# Reviewing minibinder edits against CopG

The target is the CopG protein from Hyphomicrobium, or possibly one domain of it.

Target sequence: MITRRKVVAGIGAASACFIASAAQPTRAAGESLPAVTLHKDPNCDCCTEWGKHIQAAGFEVHAIQSKSVKALKDTLGVPKDLAGCHTAIVDGYVIEGHVPPDALLRLLKERPEAIGLAVAGMPMGSPGMGGTPEEYDVTLFTRTSRQSFGRYRASTRIG

Starting binder: QRRIIEIMIEYERIMKILDELAKFIFRNRKRGDTETDRLITAIFELRDEVFEIYMELVFEELRQ

Predicted starting complex, target first:
């Protein structure tokens, strides 16, 4: 974690290697997808299935079994009416509920100022859910505002 | 019974502190920073451990 600090004042002819040993981690944007940390109740099967859809889209998913997922939603600012069955964190964004991989990829490309994305409840046919697919919204939310981030059926954007 | 209430009050205070810490970290997050996810996960794992300690304290008190 010693990072952006600073530079050592020492310029002896033989001291060039000291600067090289303090290399700052430089990340090429977009070379790999960030990890997804999925917080779920231990027995939530649809949460696990959602994780598999996200993995299939190329993400590394780290599932955390927790009895505190409701408290996590409150702490991260997920409104109660937007709550889904699980909560994930991806590169500083909250991904609430059965968000399709397409929406997650769009979010990470656009990187809007927001808390994250939510799919309220458990729409039938959304990623990780069975049943006859129904239409649902993906909501982009902040502490004070919400807006549509696309309308979906199953995993496909339809508006 | 009075002792159980004291345990409950202390537990709720600790949980509030952990929740406020997680809020602070999340509100001040930066994009591309893996530290936020790691810290929030660690806080909530600790939160679960504190809950287990609380349950043990309450159970022991009920045996008396």
């Amino acid at each position: 974690m010693i990072t952006r600090r600073k530079v050592v004042a020492g310029i002896g002819a033989a001291s060039a290697c000291f600067i090289a040993s303090a290399a700052q981690p430089t990340r090429a944007a977009g070379e790999s997808l960030p990890a997804v940390t999925l917080h779920k109740d231990p027995n939530c099967d649809c949460c696990t299935e959602w994780g598999k859809h996200i993995q299939a889209a190329g993400f590394e998913v780290h599932a955390i079994q927790s009895k505190s997922v409701k408290a996590l939603k409150d702490t991260l600012g997920v409104p109660k009416d937007l709550a889904g069955c699980h909560t994930a964190i991806v590169d500083g964004y909250v991904i609430e509920g059965h968000v399709p991989p397409d929406a997650l990829l769009r979010l990470l490309k656009e990187r809007p100022e927001a808390i994250g994305l939510a799919v309220a409840g458990m729409p039938m046919g959304s990623p990780g859910m069975g049943g006859t697919p129904e239409e649902y919204d993906v909501t982009l939310f902040t502490r004070t505002s919400r807006q549509s981030f696309g309308r979906y059926r199953a995993s496909t954007r339809i508006g | 019974q009075r002792r159980i209430i004291e345990i409950m009050i202390e537990y709720e205070r600790i949980m509030k502190i952990l929740d406020e810490l997680a809020k602070f970290i999340f509100r001040n997050r930066k994009r591309g920073d893996t530290e936020t996810d790691r810290l929030i996960t660690a806080i909530f794992e600790l939160r679960d451990e504190v809950f287990e300690i609380y349950m043990e304290l309450v159970f022991e008190e009920l045996r008396q």

The site spans the target's Ala71–Leu76 helical stretch, neighbouring strands, and loops around Ser68, Asp91 and Ala114. The binder meets it with two helices and their connecting loop. All structures and outcomes here are computed, and none is measured.

Each step edits the incumbent, the best design so far. Edited residues are the binder's, and their contact partners are the target's.

## Step 1: A22M, K23Q, D33E

In helix 1, Ala22 grazes target Thr75 and Lys23 rests against it; loop residue Asp33 brushes Asp91. The set is predicted to be deleterious and is dropped. Met22 and Gln23 both touch Thr75, but binder Phe44 loses Ala71 and Thr75, and binder Arg47 its hydrogen bond to Ser68. Helix 2 may have shifted.

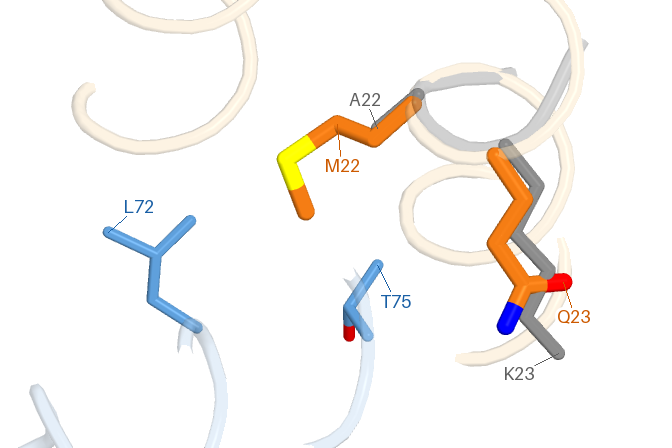
K23Q and A22M near target Leu72 and Thr75, with the old binder overlaid on the new pose, old side chains gray, new ones orange and target residues blue. Only one of the repeated predictions is pictured each time, with dashes for its possible hydrogen bonds; the text counts only contacts that most of the models share.

## Step 2: K23R, E52N, M55E

Lys23 lies against target Thr75, while in helix 2 Glu52 skims Lys67 and Met55 has no stable partner. These edits are predicted to be beneficial and enter the incumbent. Their own contacts hardly change, but binder Asp48 gains Lys67, and binder Arg31 gains Tyr93 and moves its hydrogen bond from Arg111 to Ala114. No single edit can be credited.

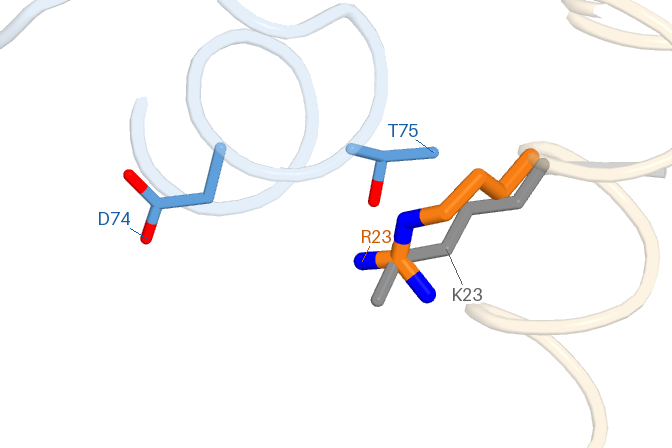
K23R near target Asp74 and Thr75, with the old binder overlaid on the new pose.

## Step 3: F26H, T41N

Phe26, in helix 1, sits against target Leu76, Val94 and Ile115; Thr41, in helix 2, meets His39 and Ile64. The pair is predicted to be strongly deleterious and is discarded. No reliable pose emerges, plausibly because both replacements bring more polar groups to hydrophobic partners.

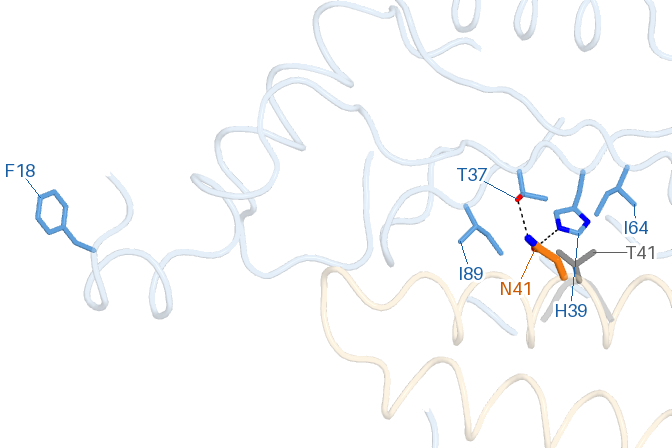
T41N amid target Thr37, His39, Ile64 and Ile89.

## Step 4: I17E, D33N

Ile17, in helix 1, has no lasting target contact, and Asp33 brushes target Asp91. The change is predicted to be beneficial, so both edits carry forward. Contacts stay the same and do not explain it, though Asn33 may relieve repulsion from Asp91.

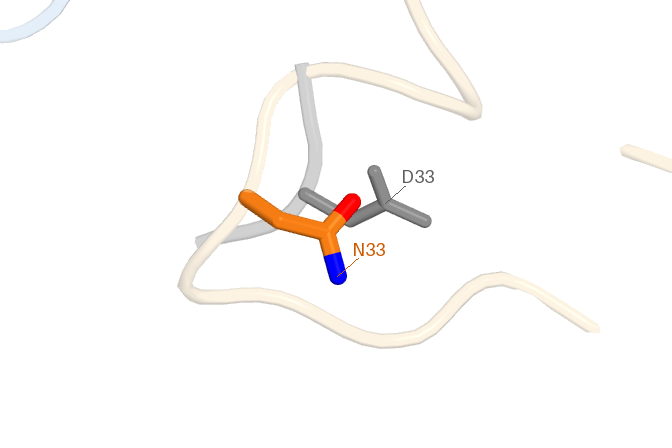
D33N, with no target residue near enough to draw.

## Step 5: R23S, D48E

Arg23 leans on target Thr75. Asp48, in helix 2, hydrogen-bonds to Ser66, Ser68 and the Lys67 backbone. This combination is predicted to be deleterious, and the incumbent stays. Ser23 only grazes Thr75. Glu48 keeps the hydrogen bonds but no longer nestles against Lys67, and binder Asn52 loses a bond to that lysine. Side-chain length may matter at either position.

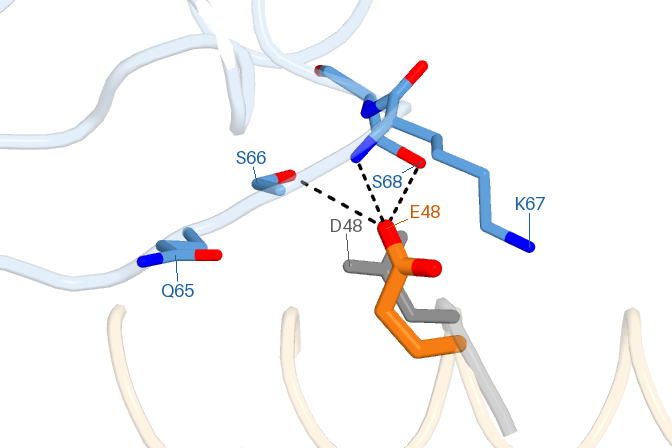
D48E beside target Ser66, Lys67 and Ser68.

## Step 6: R31L, T34S

In the loop, Arg31 contacts target Asp91 and Tyr93 and bonds to the Ala114 backbone; Thr34 has no regular partner. The pair is predicted to be beneficial and is adopted. Leu31 lies against Gly92 and Tyr93, and Ser34 brushes Asp91. Binder Gly32 now bonds backbone to backbone with Asp91, and binder Thr41 gains a hydrogen bond to His39, suggesting a better-seated loop.

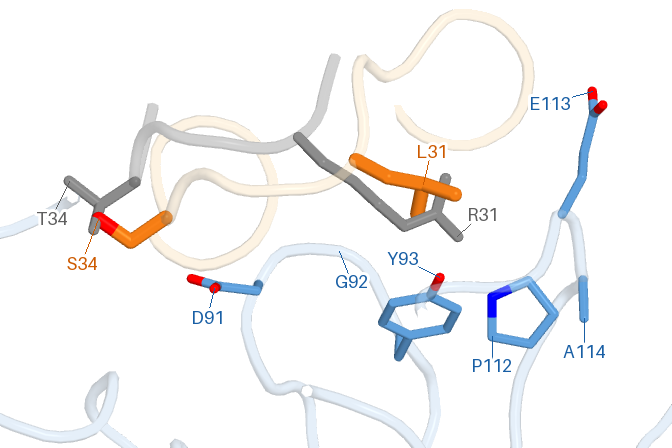
R31L and T34S near target Asp91, Gly92, Tyr93 and Ala114.

## Step 7: D19S, F26H, E45M

Asp19 in helix 1 skims target Thr75, Phe26 covers Leu76, Val94 and Ile115, and Glu45 in helix 2 grazes Ile64. The trio is predicted to be deleterious and is set aside. Met45 settles against Ile64, and His26 bonds to the Leu76 backbone but loses Val94 and Ile115. That lost hydrophobic cover is the likely cost.

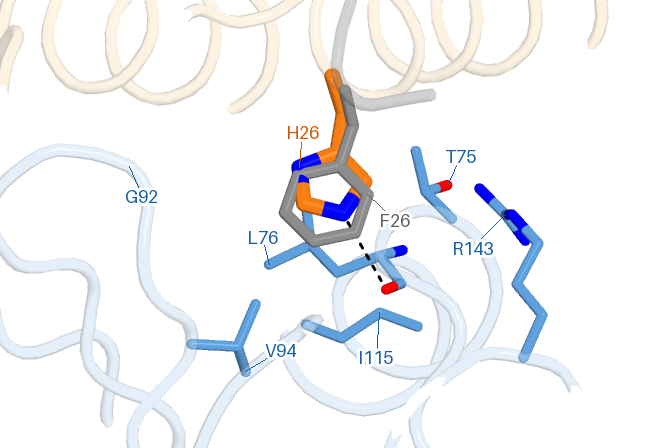
F26H among target Leu76, Val94 and Ile115.

## Step 8: R23K, D48Q

Arg23 rests on target Thr75, and Asp48 bonds to the Ser66–Ser68 loop. Together the edits are predicted to be deleterious, and neither is kept. Lys23 retains its contact, but Gln48 forms none of those bonds, and binder Phe51 and Asn52 lose Lys67. The missing carboxylate probably matters.

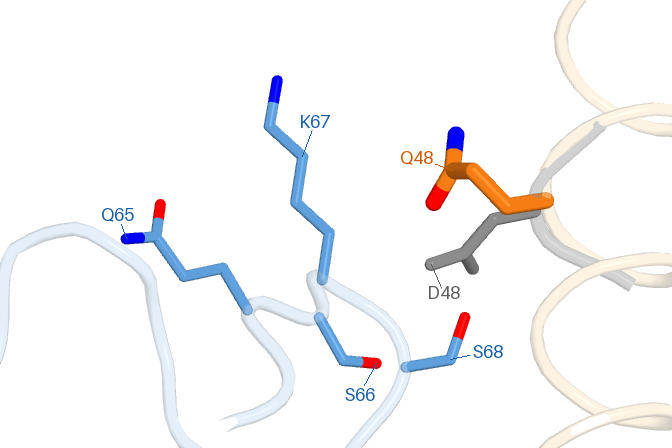
D48Q beside target Ser66, Lys67 and Ser68.

## Step 9: D19S, F26H

Asp19 lightly touches target Thr75; Phe26 spans Leu76, Val94 and Ile115. This variant is predicted to be strongly deleterious and is dropped. His26 again keeps only Leu76, and binder Asp48 loses its bond to Ser66. Step 7 differs only by E45M, so methionine's contact with Ile64 may soften the damage there.

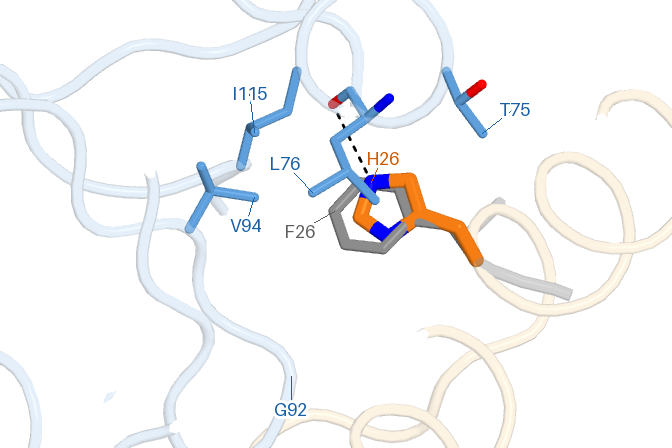
F26H near target Thr75, Leu76, Val94 and Ile115.

## Step 10: D19S, N33S, R47Y

Asp19 skims target Thr75, Asn33 brushes Asp91 and Gly92, and Arg47 in helix 2 hydrogen-bonds to Ser68. The set is predicted to be neutral, leaving the incumbent in place. Tyr47 lies against Ser68 and Ala71, perhaps offsetting the lost bond. D19S appears tolerated, which points to F26H as the problem in step 9.

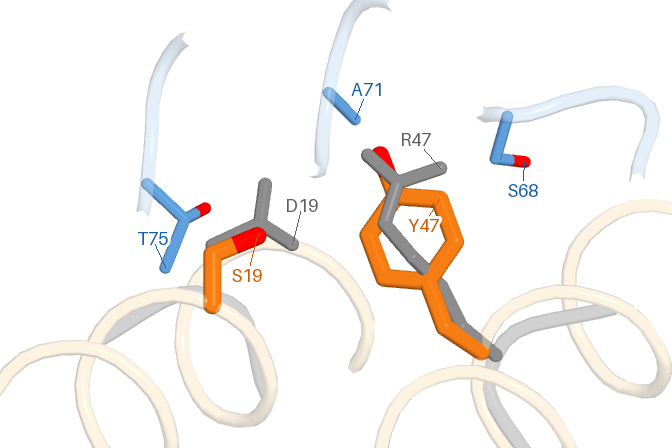
R47Y and D19S near target Ser68, Ala71 and Thr75.

## Step 11: E45Y, D48T

Glu45 grazes target Ile64, while Asp48 bonds to Ser66, Lys67 and Ser68. The pair is predicted to be deleterious and is not retained. Tyr45 presses on Ile64, but Thr48 holds no lasting contact, and binder Thr41, Phe44 and Phe51 each lose an interaction. The added packing apparently cannot replace the polar network.

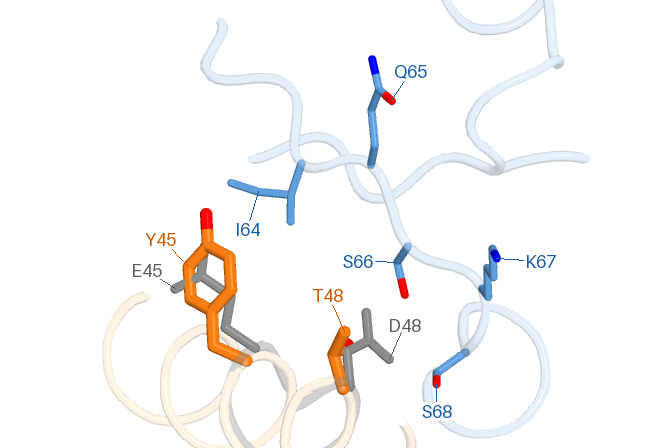
D48T and E45Y along target Ile64 to Ser68.

## Step 12: N33S, L57K

Asn33 sits at the fringe of target Asp91 and Gly92; Leu57, in helix 2, has no stable partner. These edits are predicted to be neutral and are not carried forward. Contacts are unchanged, as suits peripheral positions.

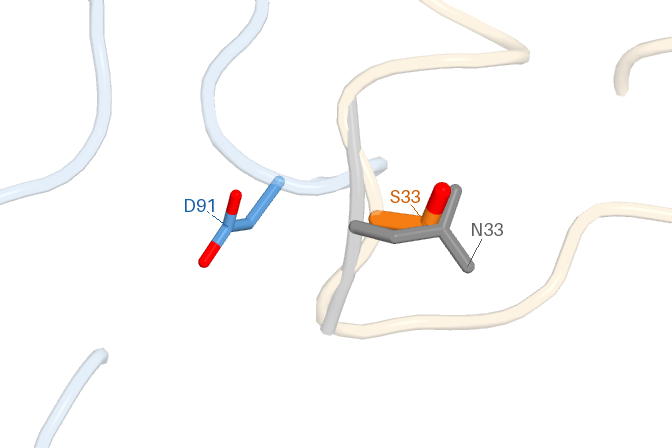
N33S beside target Asp91.

## Step 13: R29F, F44W

Loop residue Arg29 bonds to the backbones of target Gly92 and Ala114. Phe44, in helix 2, fits against Ser68, Ala71, Leu72 and Thr75. The change is predicted to be strongly deleterious, so the incumbent stands. Trp44 keeps those partners and adds a bond to the Ser68 backbone, whereas Phe29 loses steady contact. Losing arginine's hydrogen-bond donors seems the likelier cause, though tryptophan's bulk may contribute.

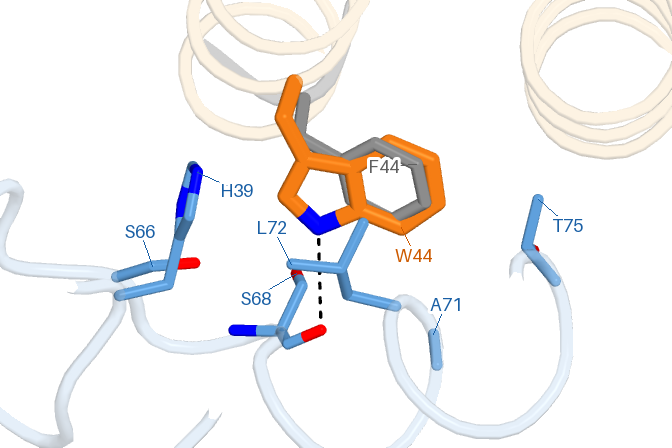
F44W among target Ser68, Ala71, Leu72 and Thr75.

## Step 14: D37F, F44L, R47K

In helix 2, Asp37 touches target Ile89 and bonds to the Asp91 and Gly92 backbones, Phe44 rests between Ser68 and Thr75, and Arg47 bonds to Ser68. The trio is predicted to be strongly deleterious and is discarded. No trustworthy pose results. Phenylalanine cannot make aspartate's hydrogen bonds, but any of the edits could contribute.

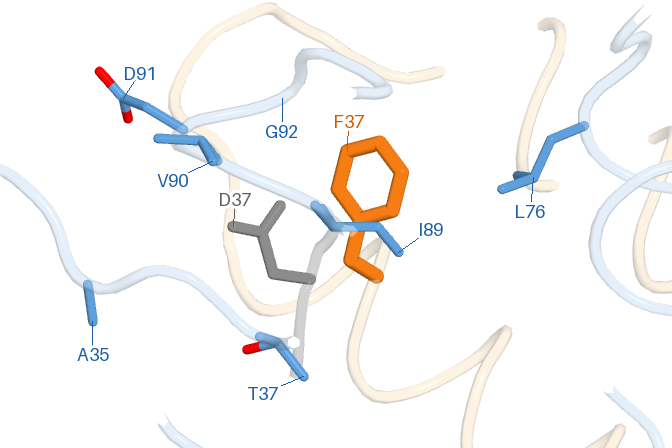
D37F near target Ile89, Asp91 and Gly92.

## Step 15: N33D, I40F

Asn33 brushes target Asp91 and Gly92, and Ile40 in helix 2 lies against Ile89. This pair is predicted to be strongly deleterious and is dropped. Its pose is uncertain. Earlier designs dock with Asp33, so crowding by Phe40 is the stronger suspect.

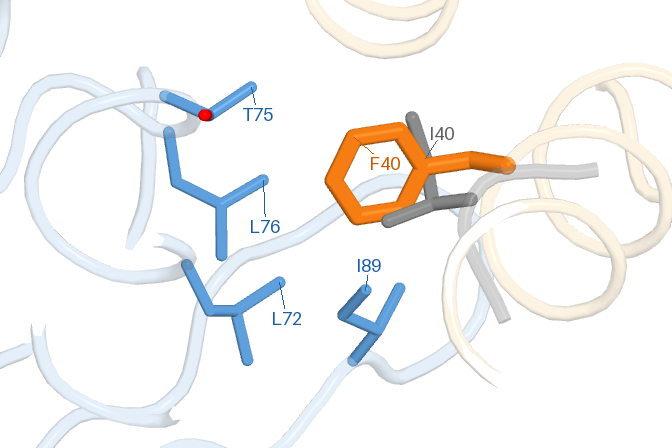
I40F among target Leu72, Thr75, Leu76 and Ile89.

## Step 16: G32Q, D37R

Gly32 and Asp37 both bond to the target's backbone, at Asp91 and, for Asp37, Gly92 too. Replacing them is predicted to be strongly deleterious, and both stay. No dependable pose is found. The loop may need glycine's flexibility, and arginine cannot accept hydrogen bonds as aspartate does.

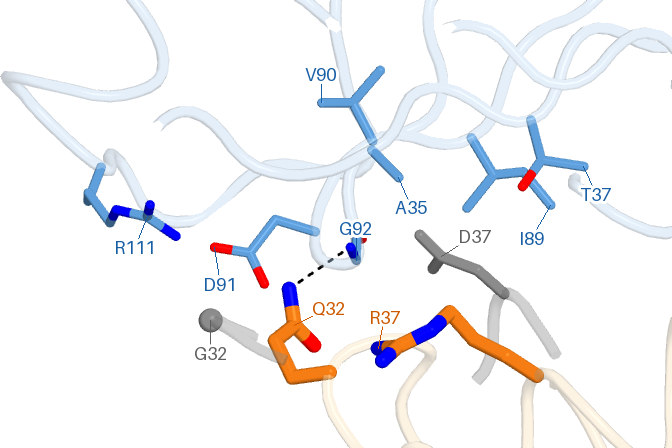
D37R and G32Q near target Ile89, Asp91 and Gly92.

## Step 17: I40L, D48H

Ile40 contacts target Ile89, and Asp48 holds the Ser66–Ser68 loop. The variant is predicted to be strongly deleterious and is set aside. Leu40 keeps Ile89, but His48 merely grazes Lys67, and binder Thr41 loses His39. The broken network at position 48 is again a likely cause, though leucine's shape could add to it.

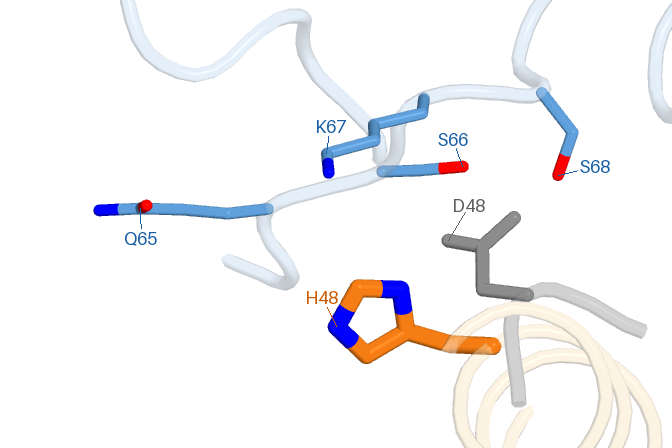
D48H beside target Ser66, Lys67 and Ser68.

## Step 18: A22Q, R23Y

Ala22 skims target Thr75, and Arg23 leans on it. These edits are predicted to be strongly deleterious, and the incumbent remains. Without a credible pose, contacts offer no explanation, although the new side chains might crowd the target helix.

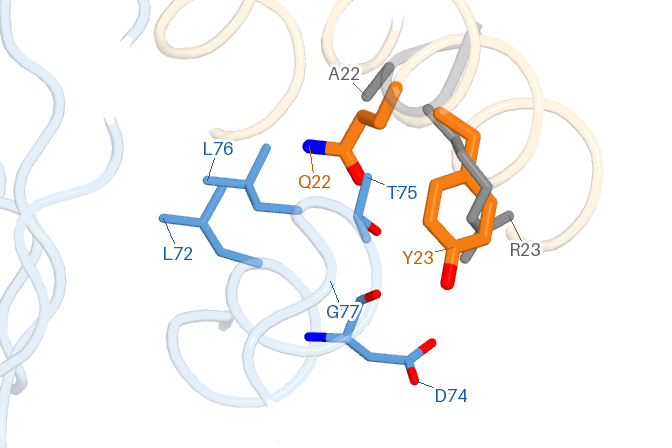
R23Y and A22Q near target Asp74, Thr75 and Leu76, with the variant overlaid on the earlier design's pose.

## The resulting design

The best design comes from step 6 and carries I17E, K23R, R31L, D33N, T34S, E52N and M55E. It is predicted to be far better than the start, with a confidently modelled interface.

Final binder: QRRIIEIMIEYERIMKELDELARFIFRNRKLGNSETDRLITAIFELRDEVFNIYEELVFEELRQ

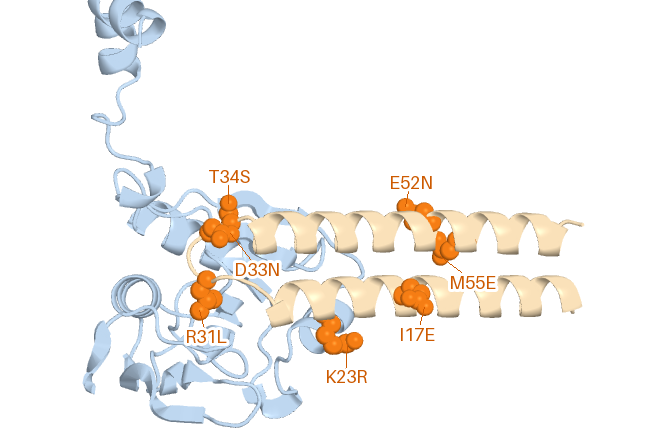
The final complex, with the target pale blue, the binder pale orange and side chains that differ from the start as orange spheres.

## What CopG wants from a binder

The predictions favor a hydrophobic centre: binder Phe26 over target Leu76, Val94 and Ile115, binder Ile40 against Ile89, and binder Phe44 beside Ala71, Leu72 and Thr75. Binder Thr41 adds a small hydrogen-bonding side chain at target His39.

They also favor polar anchors on either side. Binder Asp48 supplies a short carboxylate to the target's Ser66–Ser68 loop, while binder Arg29, Gly32 and Asp37 engage the target backbone around Asp91 and Gly92. Binder Arg23 on Thr75 and Leu31 on Tyr93 accompany improvements, and binder positions 19, 33, 47 and 57 appear more forgiving.

Because edits come in groups, individual attributions remain inferences. The predictions argue most consistently against histidine at binder position 26 and any tested replacement of Asp48. They also discourage bulky substitutions at binder positions 37 and 40 and giving up the backbone hydrogen bonds of Arg29.